# Minibinder mutations against a DUF4893 domain-containing protein

The starting design is a 64-residue minibinder set against a DUF4893 domain-containing protein from Alphaproteobacteria.

Target: MNLIKFYLALFIISLSLSKLAFATEDFLDYKLDIIVNTDNDISKKNVAEDEIIKGTLFGKIKNTSYKAFKETTLECDLLGRSYKGRGFSCGFAVVEDLNGLCYFNNSNSKDILITSWKCSTTAGLDGDAYCKGKLSIIQGFGKFAGVLGFGEIEMPLAKTLISNKQSYPMRLTMKIKYPSNIKKN

Starting design: IEYNANAPSDPAALARLERRIDRAIHEQLGPGASISDFDYVFIDRDGDVYLIDEKGRVFVIPAQ

Predicted starting complex, target first:
Amino acid sequence: MNLIKFYLALFIISLSLSKLAFATEDFLDYKLDIIVNTDNDISKKNVAEDEIIKGTLFGKIKNTSYKAFKETTLECDLLGRSYKGRGFSCGFAVVEDLNGLCYFNNSNSKDILITSWKCSTTAGLDGDAYCKGKLSIIQGFGKFAGVLGFGEIEMPLAKTLISNKQSYPMRLTMKIKYPSNIKKN
Amino acid sequence: IEYNANAPSDPAALARLERRIDRAIHEQLGPGASISDFDYVFIDRDGDVYLIDEKGRVFVIPAQ
């Protein structure tokens, strides 16, 4: 084998050894502006100096530029605890370490996403507390069947947010991969 | 590490899957990398495994 064939073989072997590939571009980006409220569906239980929080976060997606999320609402479990502002965090955040499941549903009731979500309090540049965290798709149904996805969530945690009837903006970014509908045999 | 609904529910099967993933990560990303570096492990319908790290980078291990 001459040197040229040897180097070509090494190059081909190097290319074929790459089993782990970047797949980020297989995911479509979604930036969702959501109006959320608790509709007074929050219960709090004092445990020593803390509170246990349980309830529901209701949301409506405002931007309709994405056909996938047209007329979509979400309903998220709220489960977590509050330190009642015992830390020196900005804004004396009332609620920290929230988590649960979210259900995204449209008016047709067949297109459903089930996600996990979690967030923790962080201070914003405006001096208010925000709950920032992550979201991942557990399972989809209907047009979301077989999707994979993950995202980031941010919502205000002003001291009255989750115990208030008022609506607040939530930002959700998601990256979603749809399954291939075409199989080669 | 968070999985989607397609991950094995049997602990022994999950452990076997995680060892396969760790081997692929070690081989491609080096001896310092492991499955614990990833936030999400998703299995698609065809058995391909998608790994997402804390920076949102997505890697795929094709089905066997």

The binder's third strand pairs with the target backbone at A21 and A23, and its helix rests against target K19 and L20. Its first two strands cover target S136, L148 and F150, while its N-terminal loop reaches target I138 and Q139.

Every structure and outcome here comes from a model's prediction of the interface, with nothing measured at the bench. Each mutant is compared with the template, the best design up to that point.

## Y40H

Y40H decreases predicted affinity. On the binder's first strand, histidine keeps the tyrosine's packing against target S136 and F150 and adds a hydrogen bond to S136. However, binder E2 loses its own bond to that serine, and binder V58 loses one to target T24. The smaller, more polar ring may also cover F150 less well.

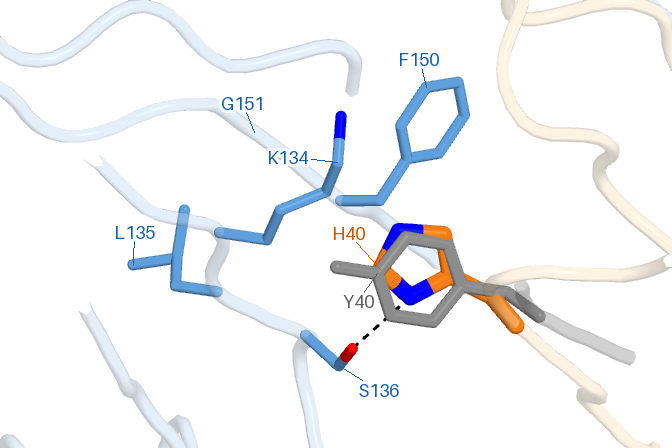
Y40H near target S136 and F150, with the old side chain in gray, the new one in orange and target residues in blue. Dashes in these pictures mark polar contacts in a single prediction; the description keeps to bonds found in a majority of the models.

## A5N

A5N is predicted to be harmful. In the binder's N-terminal loop, asparagine gains a hydrogen bond to target Q139 but gives up alanine's backbone pairing with I138. New polar contacts from binder Y40, D44 and R45 apparently do not compensate.

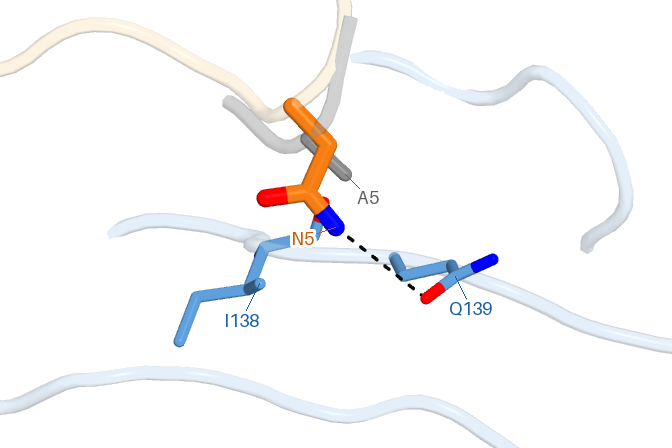
A5N beside target I138 and Q139.

## R57L

R57L comes out far behind in the prediction, with no reliable placement on the target. The arginine, on the binder's third strand, only grazes target T24, so its contacts do not explain so large an effect.

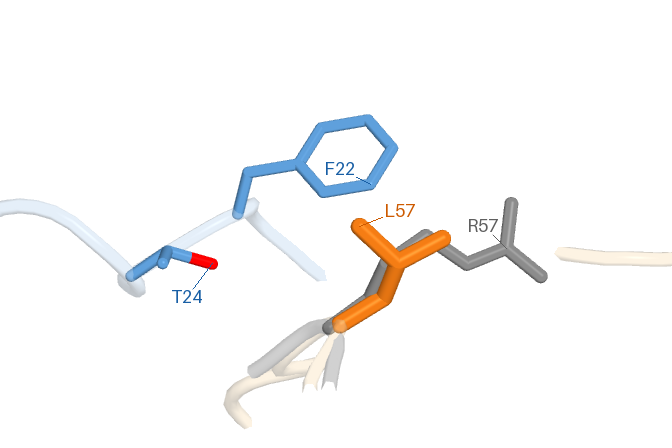
R57L overlaid on the template's pose, near target F22 and T24.

## F42Y

F42Y is expected to hurt badly, and the model cannot settle on a bound position. The phenylalanine, on the binder's first strand, lies against target S136, L148, G149 and F150. There may be no room for a hydroxyl at the tip of that rigid ring.

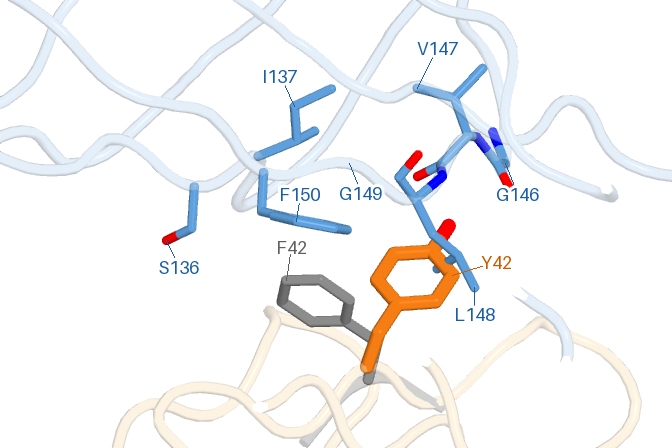
F42Y overlaid on the template's pose, among target S136, L148, G149 and F150.

## Q28S+D39E+V60K

With Q28S+D39E+V60K, predicted affinity increases. In the binder's helix, serine hydrogen-bonds to the backbone of target L20, where glutamine bonded to that of K19. On the first strand, the longer E39 keeps the salt bridge to target K134 and also packs against it. K60 retains the third strand's pairing with target A21 but loses valine's packing.

Binder I25 also gains contact with target L20, and binder D44 forms a salt bridge with target K177. No single mutation can be credited, and all three carry forward as the new template.

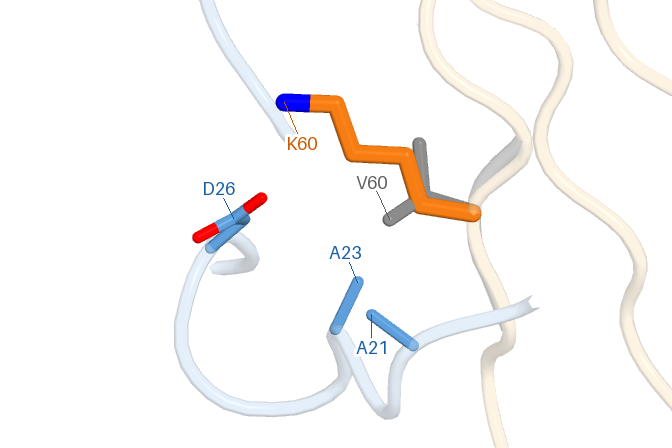
V60K near target A21, A23 and D26, with the two binders superimposed.

## A5H+V58Q+F59L

A5H+V58Q+F59L sharply decreases predicted affinity. H5 preserves the loop's pairing with target I138, but the third strand loosens. Q58 loses valine's hydrogen bonds to target A23 and T24 and its contact with F150, while L59 gives up phenylalanine's packing on target L20 and F22. These strand changes are the likelier cause.

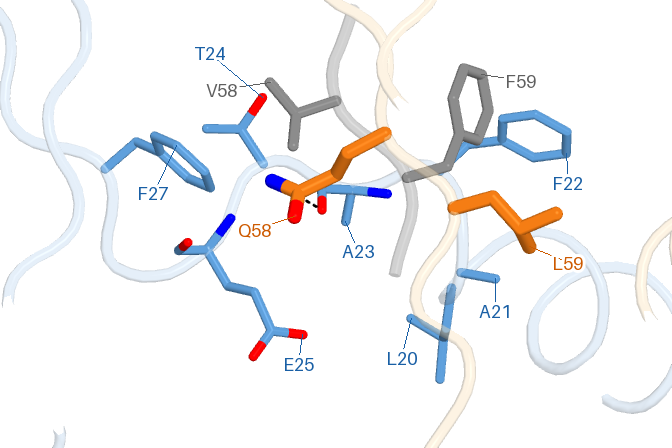
V58Q and F59L along target L20, F22, A23, T24 and F27.

## R45L+L51R+Q64R

R45L+L51R+Q64R is predicted to be very harmful. In a binder loop, L45 keeps contact with target G146 but not P179. On the second strand, R51 loses leucine's packing on target L20, and the terminal R64 finds no lasting partner. Binder S28 and K60 also lose their bonds to the target backbone. Placing a charge beside the hydrophobic L20 may be responsible.

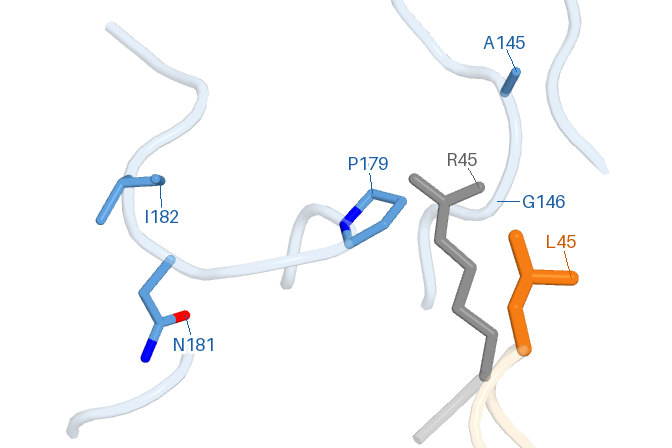
R45L near target G146 and P179.

## A24Q

A24Q is predicted to be harmless, with no clear gain, so the template stays. Alanine in the binder's helix hardly reaches the target, whereas glutamine packs on target K19. This may offset the contacts that binder I25 and S28 lose with target L20.

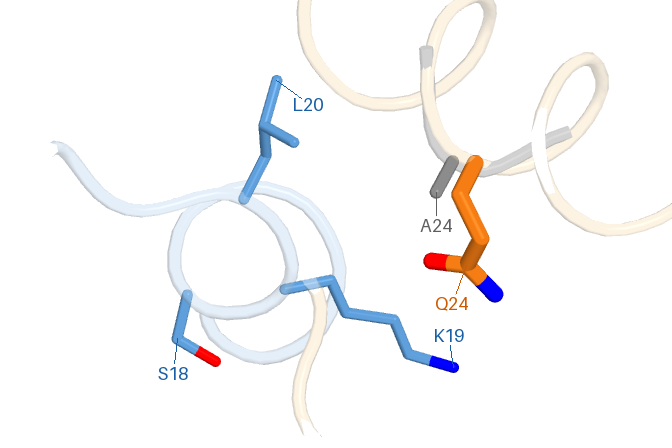
Binder A24Q beside target S18, K19 and L20.

## F42Q

F42Q comes out ahead in the prediction. Glutamine gives up the ring's packing on target S136, G149 and F150, keeps contact with L148, and hydrogen-bonds to the backbone of I137 and G149. A flexible amide can probably reach backbone groups that phenylalanine merely covers and that tyrosine's rigid hydroxyl is poorly placed to use. F42Q joins the template.

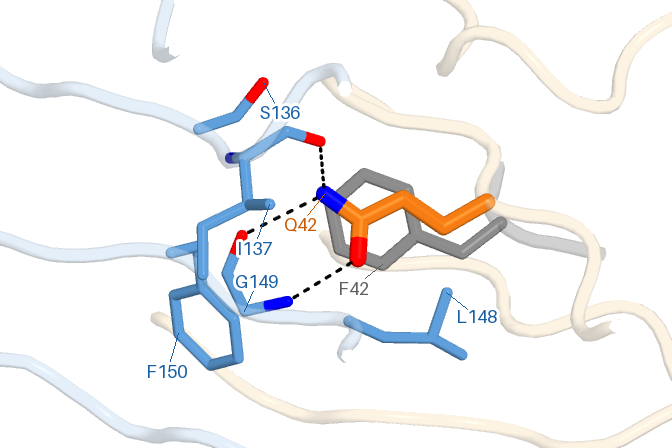
F42Q among target I137, L148, G149 and F150.

## F59Y

F59Y leaves predicted affinity about the same and is not kept. Both rings pack from the binder's third strand onto target L20 and F22, and the added hydroxyl seems to be tolerated without finding a partner.

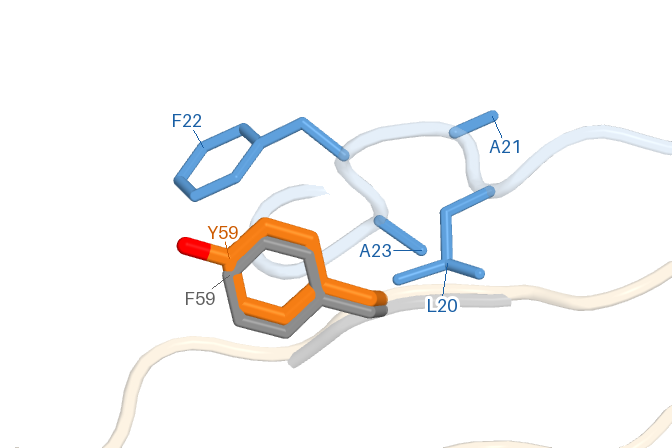
F59Y against target L20 and F22.

## N4D+A5V+E27Y

N4D+A5V+E27Y is expected to hurt. D4 and V5 preserve the binder loop's contacts with target I138 and Q139. In the helix, Y27 packs on target L17 and K19, which glutamate scarcely reached. With contacts retained or added, the interface offers no clear explanation.

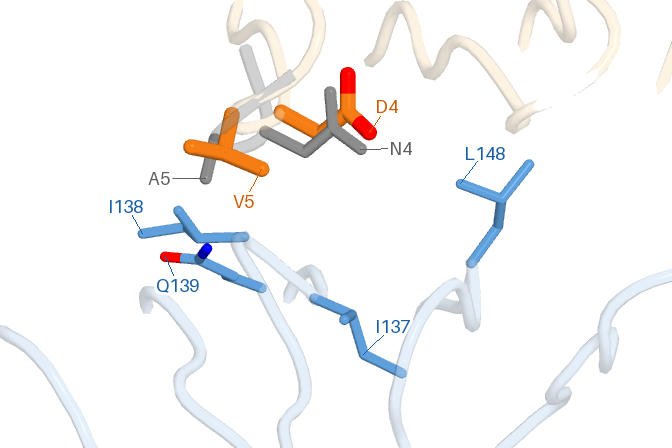
N4D and A5V beside target I138 and Q139.

## A5D+Q42I+V58Y

A5D+Q42I+V58Y falls far behind in the prediction. The binder shifts, and D5 loses hold of target I138 and Q139. Isoleucine at 42 packs but cannot make glutamine's side-chain hydrogen bonds. Y58 bonds to the backbone of target T24 and D26 in place of valine's pairing with A23. New bonds from binder Y50 and K60 to target D26 apparently cannot replace these anchors.

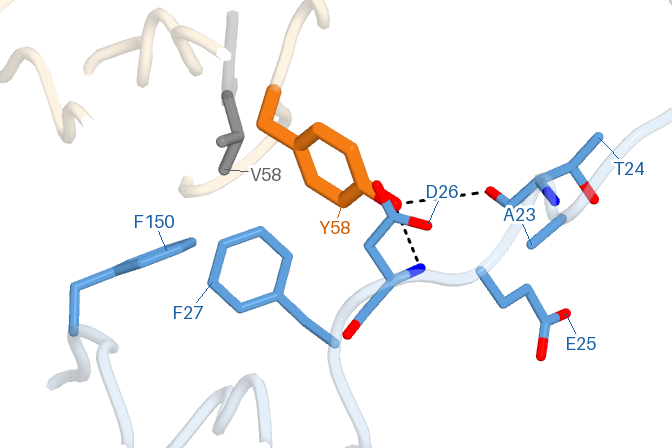
V58Y near target A23, T24, D26 and F27.

## A24Q+E27Q+S28M

Predicted affinity decreases with A24Q+E27Q+S28M, all in the binder's helix. Neither glutamine holds a steady contact, and M28 only brushes target L20, losing serine's hydrogen bond. Binder L29, F59 and I61 also come away from L20. Since A24Q was neutral alone on an earlier template, suspicion falls on the other two, especially the bulkier methionine.

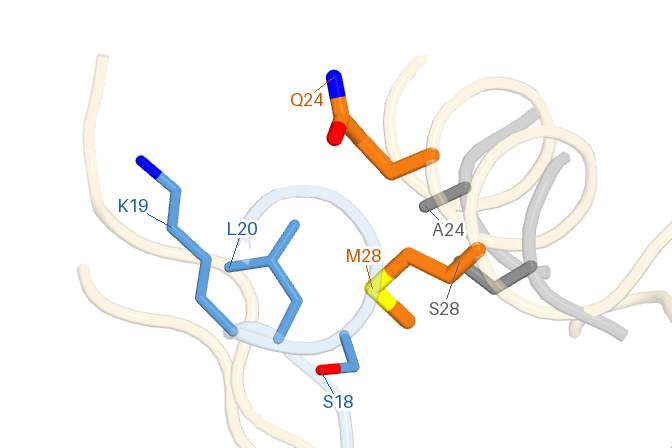
Binder S28M and A24Q near target K19 and L20.

## R45H+I52L+I61Y

R45H+I52L+I61Y is predicted to be harmful. The binder's loop residue 45 trades contact with target G146 for P179. On the strands, L52 still packs on target F150 and Y61 on target L20, which binder L51 now touches too. These modest changes do not reveal the cause.

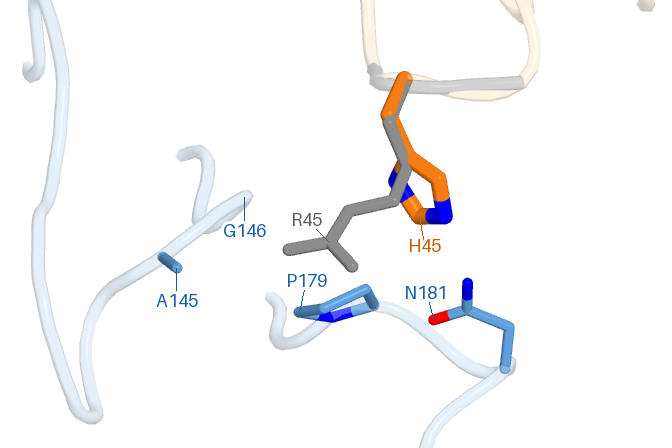
R45H near target G146 and P179.

## E2R+E39V+Y50M

E2R+E39V+Y50M greatly decreases predicted affinity. R2 keeps the binder's hydrogen bond to target S116, but V39 cannot form the salt bridges that glutamate makes in this template with target K118 and K134. On the second strand, M50 touches only target K177, whereas tyrosine also covered A23, F27 and L148. Both lost charge pairing and lost aromatic packing plausibly contribute.

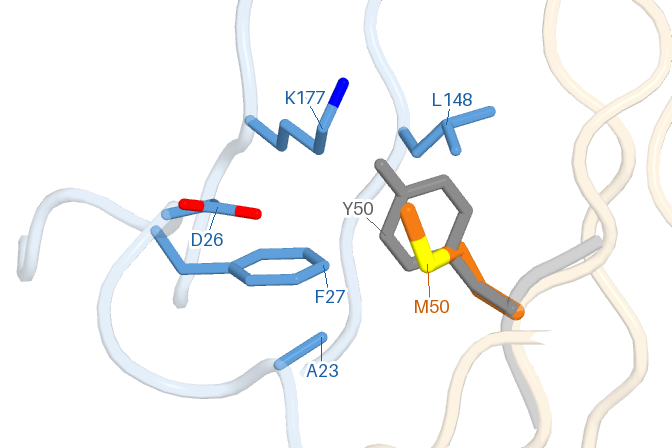
Y50M among target A23, F27, L148 and K177.

## S28W+E39D+V58L

S28W+E39D+V58L is expected to hurt considerably. W28 packs on target K19 in place of serine's contacts with L20. The shorter D39 reaches target K134 but not K118. L58 keeps valine's packing yet loses its backbone bonds to target A23 and T24, perhaps because leucine favors a strand less strongly. Binder R57 and F59 also lose contact with target F22.

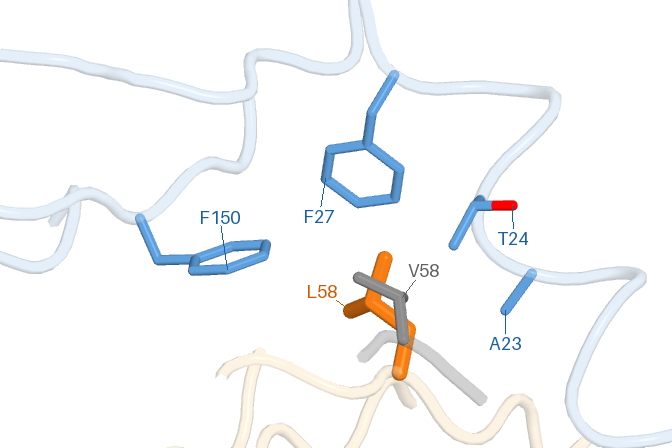
V58L against target A23, T24, F27 and F150.

## E27D+Q42K+D44E

E27D+Q42K+D44E ends up far behind in the prediction, without a dependable bound structure. In the template, binder E27 is peripheral, while Q42 and D44 both lie on target L148. Lysine would put a charge where the amide bonds to the target backbone, a plausible problem that this combination does not isolate.

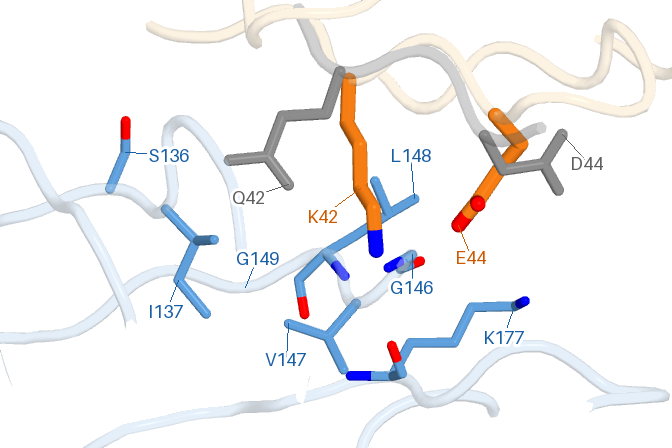
Q42K and D44E overlaid on the template's pose, near target I137, L148, G149 and K177.

## Overall best design

The best design is Q28S+D39E+F42Q+V60K. It comes out far ahead of the start in the prediction, and its interface is modelled with confidence.

Final design: IEYNANAPSDPAALARLERRIDRAIHESLGPGASISDFEYVQIDRDGDVYLIDEKGRVFKIPAQ

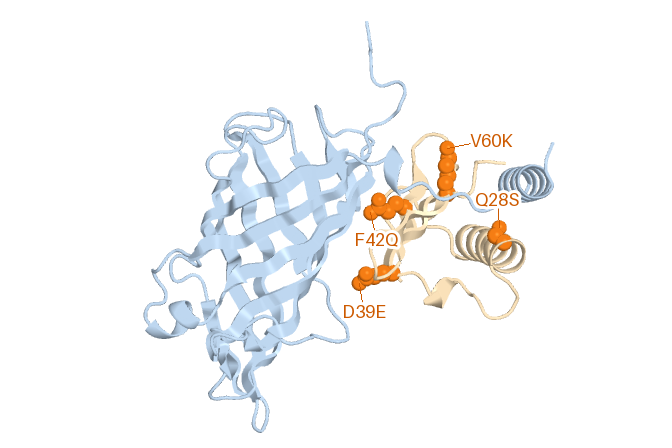
The final complex, with the target in pale blue, the binder in pale orange and side chains that differ from the start as orange spheres.

## What this target wants

The predictions favor backbone pairing from binder A5 to target I138, V58 to target A23, and K60 to target A21. Small side chains, alanine at 5 and valine at 58, appear to suit these sites. The clearest single gain is glutamine at binder 42, whose amide reaches the backbone of target I137 and G149.

Around these anchors, the predictions favor tyrosine at binder 40 over target F150, tyrosine at 50 over target F27 and L148, and either phenylalanine or tyrosine at 59 over target L20 and F22. Binder L29 and I61 add hydrophobic cover for L20. Serine at 28 and glutamate at 39, facing target L20 and the K118 and K134 pair respectively, also fit, though neither was tested alone.

The predictions disfavor A5N, Y40H, F42Y and R57L individually. Evidence from combined mutations also argues against bulk at binder 28, larger residues at 58, a charge at 42 or 51, and removing the acid at 39. Added contacts generally fail to help when backbone pairing or the packing around target L20 is lost.